The binder covers a mostly helical surface of adenosylmethionine decarboxylase, where acidic and basic side chains lie among aromatic and other nonpolar ones. The binder is a nanobody, and all three of its binding loops (CDR1, CDR2 and CDR3) reach this surface.

Target sequence: MFGPHLTLDLSECNPRKLSDLTYIYNLLDELPDVIGMHKITPPYTFVYRPTHNPGEWGISGFVIIAESHVSIHTFPDNGHAFVDIFSCKQFDLHKAMNFVVSSLEARRADKKISGRGKEYPREIESAREIVARSRPTLRH

Starting binder: QLQLVESGGGLVQAGGSMRLSCAASGTIGDTRTGWHRQAPGKQRELVAKIVFGVPLYDDSVKGRFTISRDNTKNTVYLQMNSLKVEDTAVYYCAARDLSSPEGDYWGQGTQVTVSS

Modelled complex:
Amino acid sequence: MFGPHLTLDLSECNPRKLSDLTYIYNLLDELPDVIGMHKITPPYTFVYRPTHNPGEWGISGFVIIAESHVSIHTFPDNGHAFVDIFSCKQFDLHKAMNFVVSSLEARRADKKISGRGKEYPREIESAREIVARSRPTLRH
Amino acid sequence: QLQLVESGGGLVQAGGSMRLSCAASGTIGDTRTGWHRQAPGKQRELVAKIVFGVPLYDDSVKGRFTISRDNTKNTVYLQMNSLKVEDTAVYYCAARDLSSPEGDYWGQGTQVTVSS
Repeated sequence: MFGPHLTLDLSECNPRKLSDLTYIYNLLDELPDVIGMHKITPPYTFVYRPTHNPGEWGISGFVIIAESHVSIHTFPDNGHAFVDIFSCKQFDLHKAMNFVVSSLEARRADKKISGRGKEYPREIESAREIVARSRPTLRH
Repeated sequence: QLQLVESGGGLVQAGGSMRLSCAASGTIGDTRTGWHRQAPGKQRELVAKIVFGVPLYDDSVKGRFTISRDNTKNTVYLQMNSLKVEDTAVYYCAARDLSSPEGDYWGQGTQVTVSS
């Protein structure tokens, strides 16, 4: 495994925090320190307001950590958030999950842990554990 | 507006221990709280911080210093063990509300002097 990829599907989060652009920016700004990584750029965050499905609005953002990243997509009206943490270095997965769950006050968290780089031809044929980044196309 | 008051500084012998306290005037809930220090002629530097219960330390103090937070007393502590002369500085308590675009709130500082 070149590096762990932690994906978190969070439910019953605090909708005030999910809708707070400054809060989400600061969450992305602090999380790299928690996992022992150094940002190479400031976080980038923005509000997404789809016209077709207005209840699917939220905040999307990311922060780049050398050859690594953290991303988040929130859905305040539904109390949901999706967080992806990928790093080329090992990090404490439980510490990362607990930080995100606590900061968003999620009452439920579904996690998936996978390796990246398994799709390169290295005598490894398992492509079934491809973990895709979440986008605001969530169906409830 | 949050006010922070440090206490517990003073003179201590190298190898000794000291505990700093930082009392906040209100609830410190969703804040990043921490300790910084400034030695004479140097810039203020982070010593330790807590963000949502996760303590983080500068490499120079790892294993020697412990930050903790008592939310029922709205107080942040810094336990300093195995003190070195280079730990001599004014120590400042800081807090930042993660929902606020405003900067950090700072205490007045407390002098820590480590004698050889």

Residues are numbered sequentially along each chain, not by an antibody scheme. All structures and binding effects here are computed, and none has been measured. Each candidate is built from and compared with the reference, the best design so far, beginning with the starting binder.

## Candidate 1

What does Phe52→Gly do in the binder's CDR2?

Result: The swap is predicted to weaken binding. Phe52 rests against target Tyr23, Phe99 and Ser103, whereas glycine only grazes target Phe99 and Ser102. Binder Arg96 gains polar contacts with target Asn26 and Glu30, but these apparently cannot replace the lost packing.

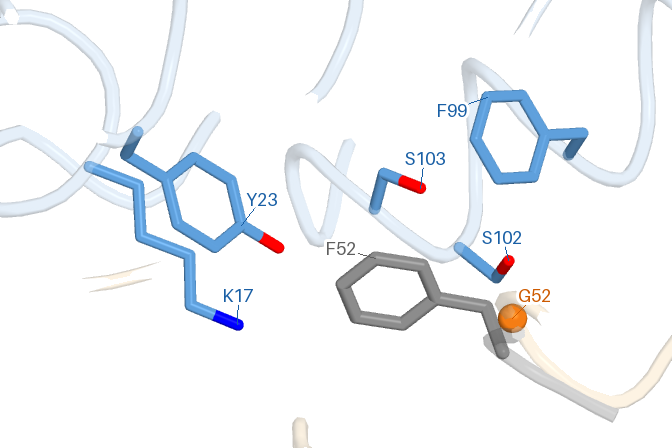
Phe52→Gly, with the old side chain in gray, the new residue in orange, and target Lys17, Tyr23, Phe99, Ser102 and Ser103 in blue. The close-ups each come from a single predicted structure, whose polar contacts are dashed; the text follows the consensus of the predictions, so the two can differ.

## Candidate 2

How does the binder fare with Leu56→Gln in CDR2 and Leu98→Asn in CDR3?

Result: Binding is predicted to weaken. In the reference, Leu56 lies against target Asp33 and Val34, and Leu98 against target Tyr23 and Asn26. The candidate cannot be placed reliably. Polar amides may suit these packing sites poorly, though neither swap is tested alone.

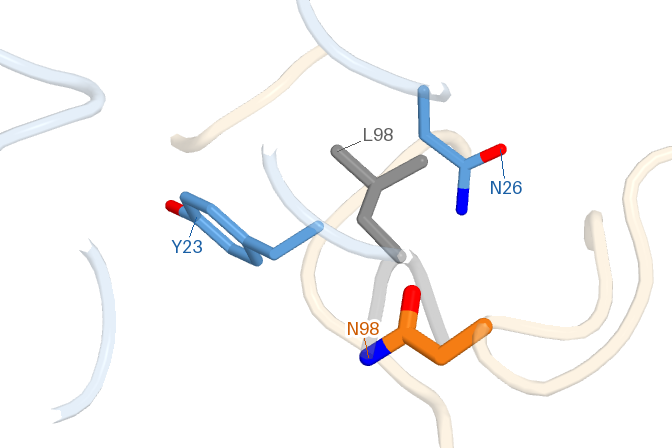
Leu98→Asn beside target Tyr23 and Asn26.

## Candidate 3

What follows from Arg32→His in the binder's CDR1?

Result: This swap is predicted to weaken binding greatly. Arg32 forms a salt bridge with target Glu30, and with histidine no dependable complex emerges. Shorter and mostly uncharged, histidine probably cannot maintain that pairing.

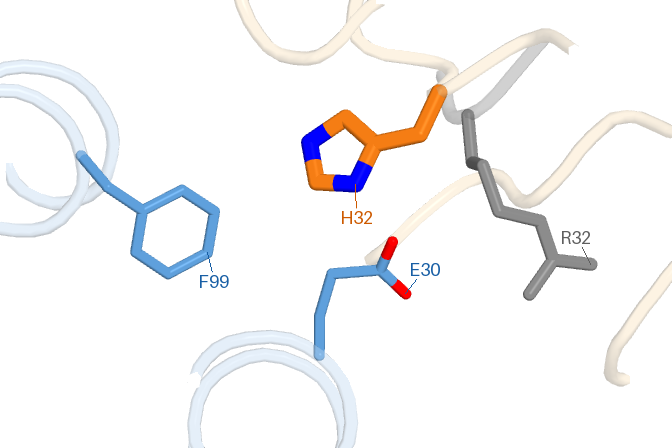
Arg32→His with target Glu30 and Phe99.

## Candidate 4

What happens when Asp30→Arg reverses a charge in the binder's CDR1?

Result: The reversal is predicted to weaken binding sharply. Asp30 pairs with target Lys17, though it also sits near the like charge of target Glu105. The candidate's pose is uncertain, but the salt bridge seems to matter more than relief of that repulsion.

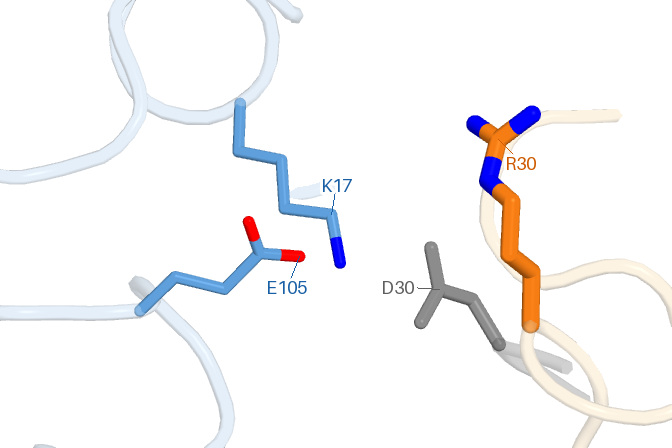
Asp30→Arg with target Lys17 and Glu105.

## Candidate 5

What is the effect of Ser99→Phe in the binder's CDR3?

Result: It is predicted to strengthen binding greatly. Serine offers a hydrogen bond to target Asp20, while the ring packs against target Arg16, Lys17, Asp20 and Tyr23, probably burying much more surface. Binder Arg96 and Ser100 gain hydrogen bonds to target Asn26, although binder Val51 and Phe52 lose some packing. This candidate becomes the reference.

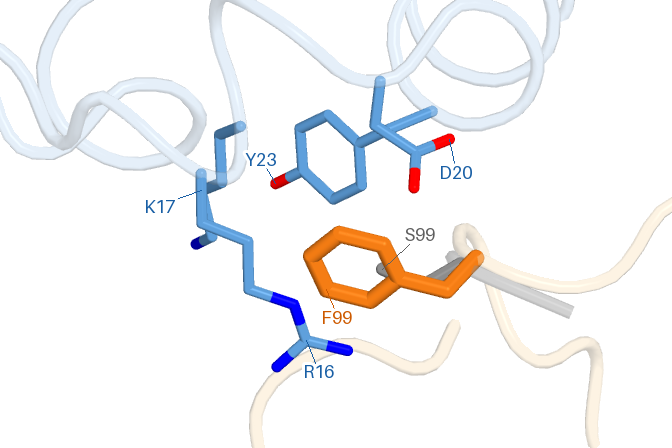
Ser99→Phe among target Arg16, Lys17, Asp20 and Tyr23.

## Candidate 6

What do Val54→Lys and Leu56→Met do together in the binder's CDR2?

Result: The pair is predicted to weaken binding substantially. Val54 touches target Val34, Lys95 and Phe99, of which lysine keeps only Phe99. Methionine retains leucine's contacts with target Asp33 and Val34. Lost packing and a positive charge near target Lys95 are plausible causes, but the swaps' effects cannot be separated.

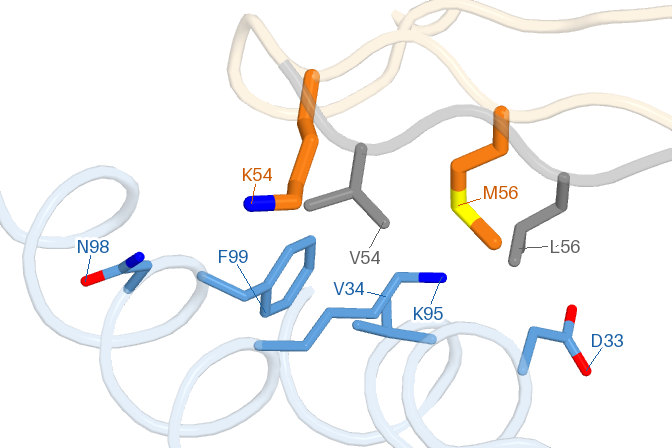
Val54→Lys and Leu56→Met with target Asp33, Val34, Lys95, Asn98 and Phe99.

## Candidate 7

How do Phe99→Trp and Ser100→Thr in the binder's CDR3 compare with the reference?

Result: Predicted binding is essentially unchanged. Tryptophan covers target Arg16, Lys17, Asp20 and Tyr23, as phenylalanine does. Threonine keeps the hydrogen bond to target Asn26, which uses the binder's backbone and so may depend little on the side chain. Neither swap is kept.

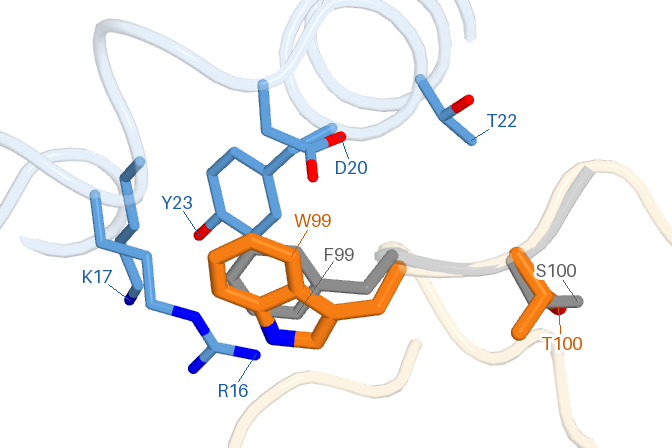
Phe99→Trp and Ser100→Thr with target Arg16, Lys17, Asp20, Thr22 and Tyr23.

## Candidate 8

What comes of pairing Lys49→Ile in the binder's CDR2 with Phe99→Leu in its CDR3?

Result: Together they are predicted to weaken binding severely, and no reliable pose is found. Isoleucine cannot form Lys49's salt bridges to target Glu30 and Asp33, and leucine offers less surface than the ring to the patch around target Tyr23. Either loss could contribute.

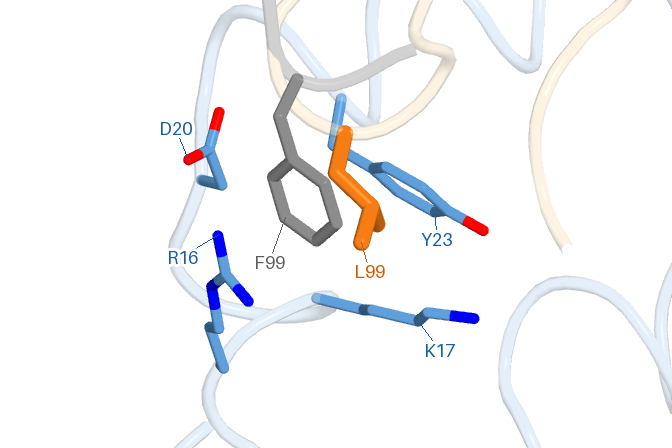
Phe99→Leu, overlaid on the reference pose, with target Arg16, Lys17, Asp20 and Tyr23.

## Candidate 9

What does Arg96→Lys change in the binder's CDR3?

Result: The swap is predicted to strengthen binding. Arginine hydrogen-bonds to target Asn26 and forms salt bridges with target Asp29 and Glu30, while lysine merely brushes Asn26. The contacts do not explain the gain. Lys96 joins binder Phe99 in the new reference.

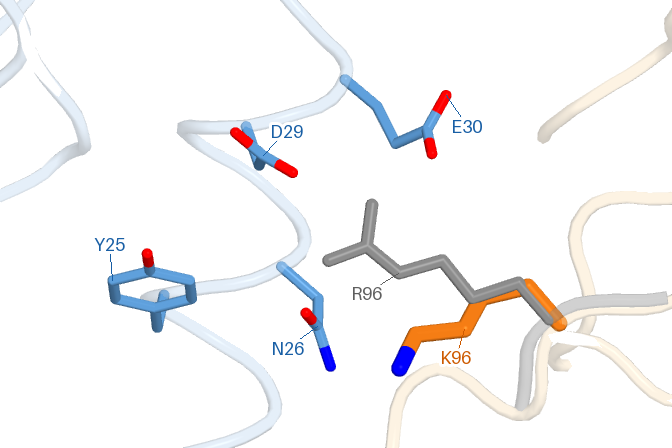
Arg96→Lys near target Tyr25, Asn26, Asp29 and Glu30.

## Candidate 10

How does the binder respond to Leu98→Phe in CDR3?

Result: Binding is predicted to stay about level. Phenylalanine keeps leucine's contacts with target Tyr23 and Asn26, reaches target Leu27 and Glu30, and adds a hydrogen bond between its backbone and Tyr23's. The extra contacts bring no evident benefit, and Leu98 stays.

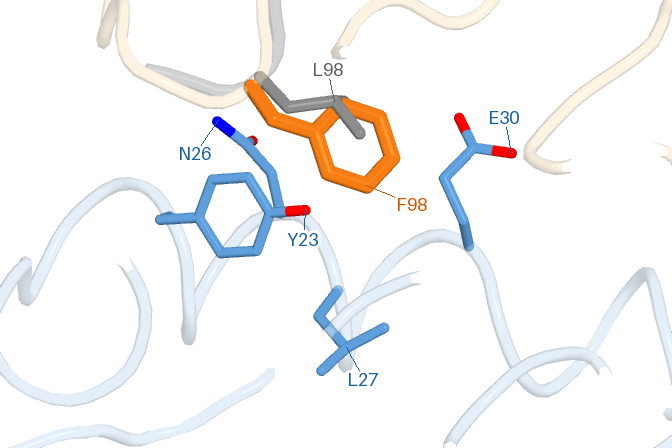
Leu98→Phe with target Tyr23, Asn26, Leu27 and Glu30.

## Candidate 11

What about Thr33→Val in the binder's CDR1?

Result: Valine here is predicted to weaken binding. Neither residue makes a lasting contact with the target. Elsewhere, binder Val51 gains packing on target Glu30, and binder Phe52 loses it on target Ser102. Threonine's hydroxyl may help shape the loop, but the contacts leave the cause open.

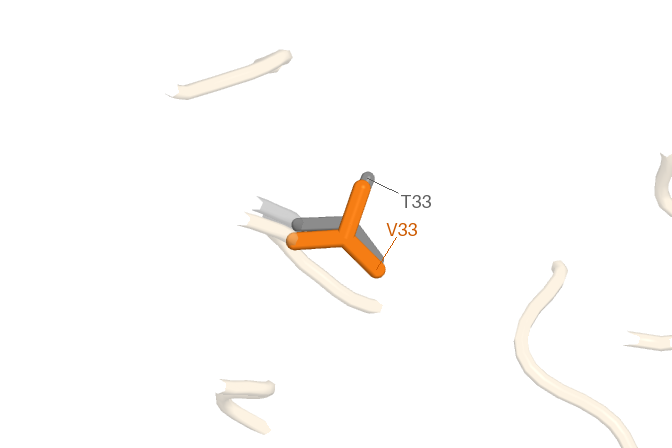
Thr33→Val, with no target residue close enough to draw.

## Candidate 12

What happens with Gly29→Ile in the binder's CDR1 and Phe52→Pro in its CDR2?

Result: The combination is predicted to strengthen binding. Position 29 has no steady target contact before or after. Proline keeps phenylalanine's packing on target Phe99, Ser102 and Ser103, suggesting that a compact ring suffices. Nearby, binder Val51 gains contact with target Glu30, and binder Val54 trades target Val34 for Asn98. Neither swap can be credited alone, and both enter the reference.

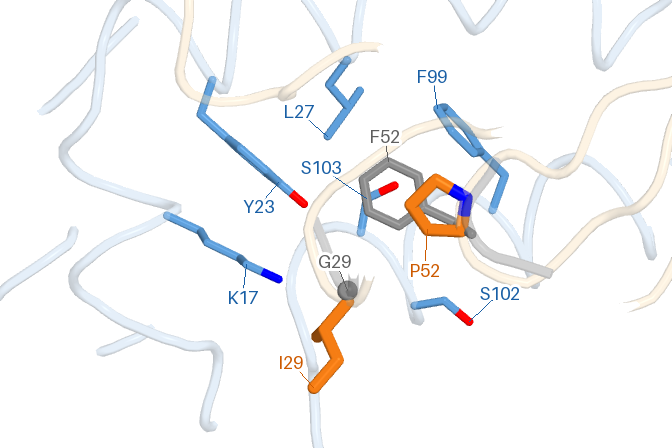
Phe52→Pro and Gly29→Ile with target Lys17, Tyr23, Leu27, Phe99, Ser102 and Ser103.

## Candidate 13

Where do Lys96→Asn and Asp97→Lys in CDR3 leave the binder?

Result: They are predicted to weaken binding greatly. Both original residues only skim target Asn26, and the candidate has no trustworthy pose, so direct contacts explain little. Altered loop shape or charge placement may be responsible.

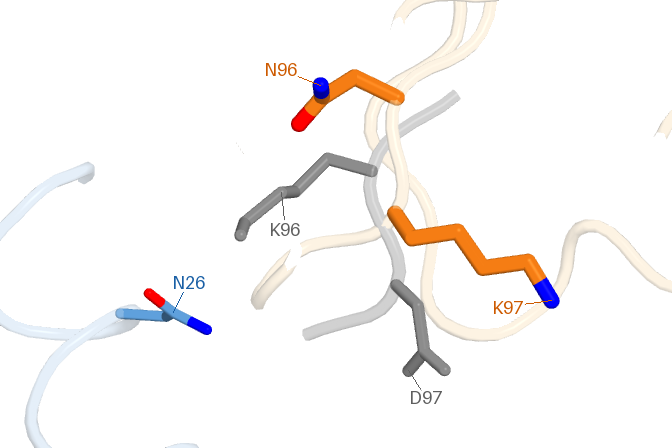
Lys96→Asn and Asp97→Lys near target Asn26.

## Candidate 14

What is the outcome of Phe99→Val in the binder's CDR3?

Result: Binding is predicted to weaken sharply. Valine still touches target Tyr23 but loses Arg16, Lys17 and Asp20, and binder Pro101 comes away from target Thr22. A nonpolar side chain here apparently also needs enough reach to span the patch.

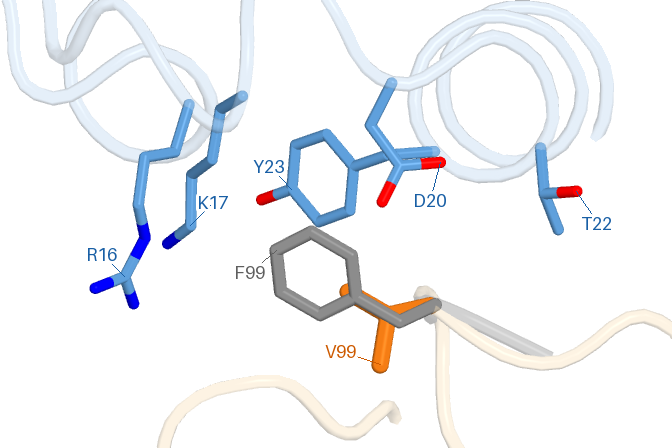
Phe99→Val with target Arg16, Lys17, Asp20, Thr22 and Tyr23.

## Candidate 15

How do Arg32→Leu in CDR1 and Pro101→Ile in CDR3 affect the binder?

Result: These swaps are predicted to weaken binding by a wide margin. In the reference, Arg32 packs and pairs with target Glu30, and Pro101 rests on target Thr22. The candidate's placement is unresolved. Loss of the salt bridge would fit the histidine result, although replacing proline may also matter.

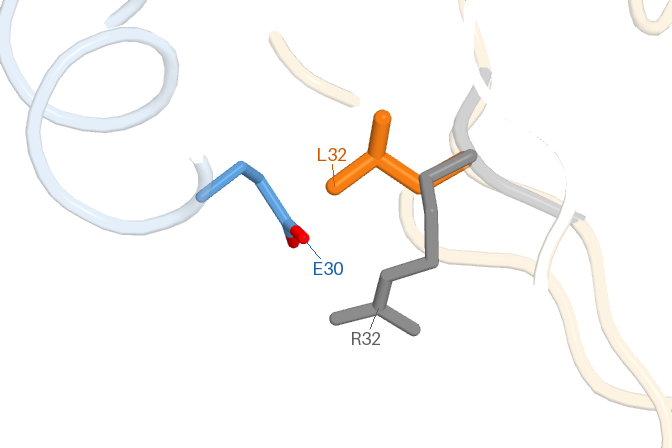
Arg32→Leu, overlaid on the reference pose, with target Glu30.

## Candidate 16

What if the binder carries Leu56→Trp in CDR2 and Phe99→Asp in CDR3?

Result: This pairing is predicted to weaken binding severely, and it yields no convincing pose. Tryptophan may crowd leucine's site on target Asp33 and Val34, while aspartate would replace the ring's broad packing with a like charge near target Asp20. Their separate shares are unknown.

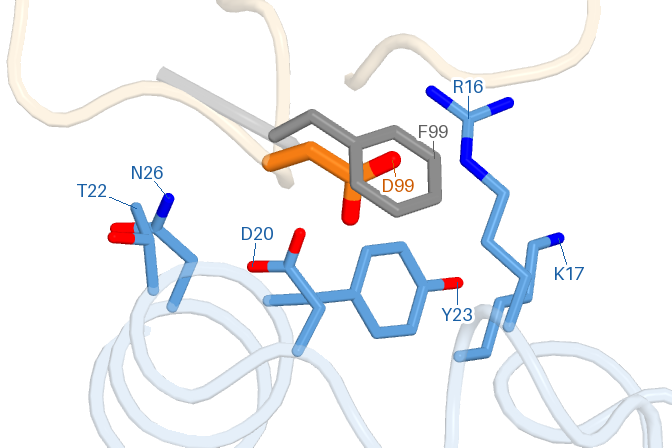
Phe99→Asp, overlaid on the reference pose, with target Arg16, Lys17, Asp20, Thr22, Tyr23 and Asn26.

## Candidate 17

What does Pro55→Asp do in the binder's CDR2?

Result: It is predicted to weaken binding greatly. Proline only lightly touches target Lys95, and aspartate finds no steady partner. However, binder Lys49 loses its salt bridge and packing with target Asp33, and binder Val54 loses target Asn98. Proline may hold the loop in a shape that supports those contacts.

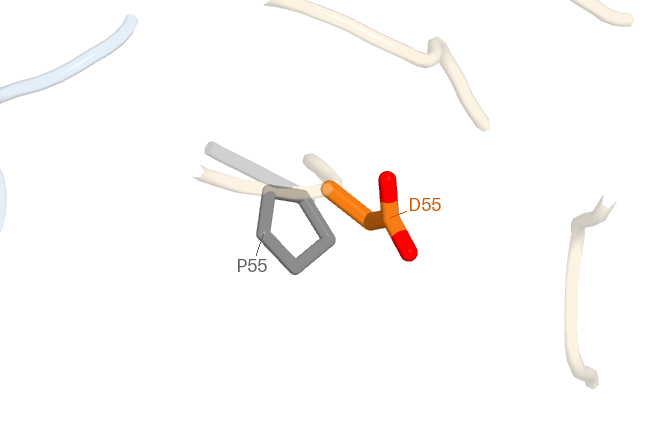
Pro55→Asp, with no target residue near enough to show.

## What does this target want from a binder?

The best design overall is candidate 12, which carries Gly29→Ile, Phe52→Pro, Arg96→Lys and Ser99→Phe. It is predicted to bind far more strongly than the start, and its interface is modelled with confidence.

Final binder: QLQLVESGGGLVQAGGSMRLSCAASGTIIDTRTGWHRQAPGKQRELVAKIVPGVPLYDDSVKGRFTISRDNTKNTVYLQMNSLKVEDTAVYYCAAKDLFSPEGDYWGQGTQVTVSS

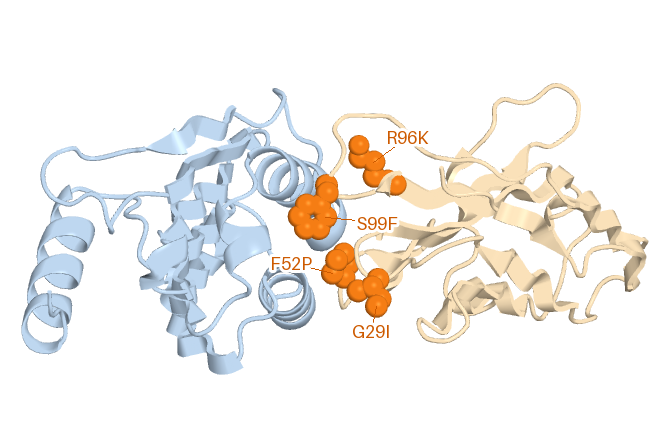
The whole final complex, with the target in pale blue, the binder in pale orange, and side chains that differ from the start as orange spheres.

The predictions favor a large aromatic side chain at binder position 99, spanning target Arg16, Lys17, Asp20 and Tyr23. Beside it, binder Leu98 packs on target Tyr23, a role phenylalanine also fills, and the CDR3 backbone hydrogen-bonds to target Asn26. They also favor complementary charges: binder Asp30 for target Lys17, binder Arg32 for target Glu30, and binder Lys49 for target Glu30 and Asp33.

In the binder's CDR2, nonpolar Val51, Pro52, Val54 and Leu56 suit the helical surface around target Val34 and Phe99. Binder Thr33, Pro55 and Lys96 are preferred despite making little or no direct contact. The predictions argue against shrinking binder position 99, stripping the side chain from position 52, or removing the paired charges. Less certainly, since those swaps come in pairs, they also disfavor polar or charged residues at binder positions 54, 56 and 98.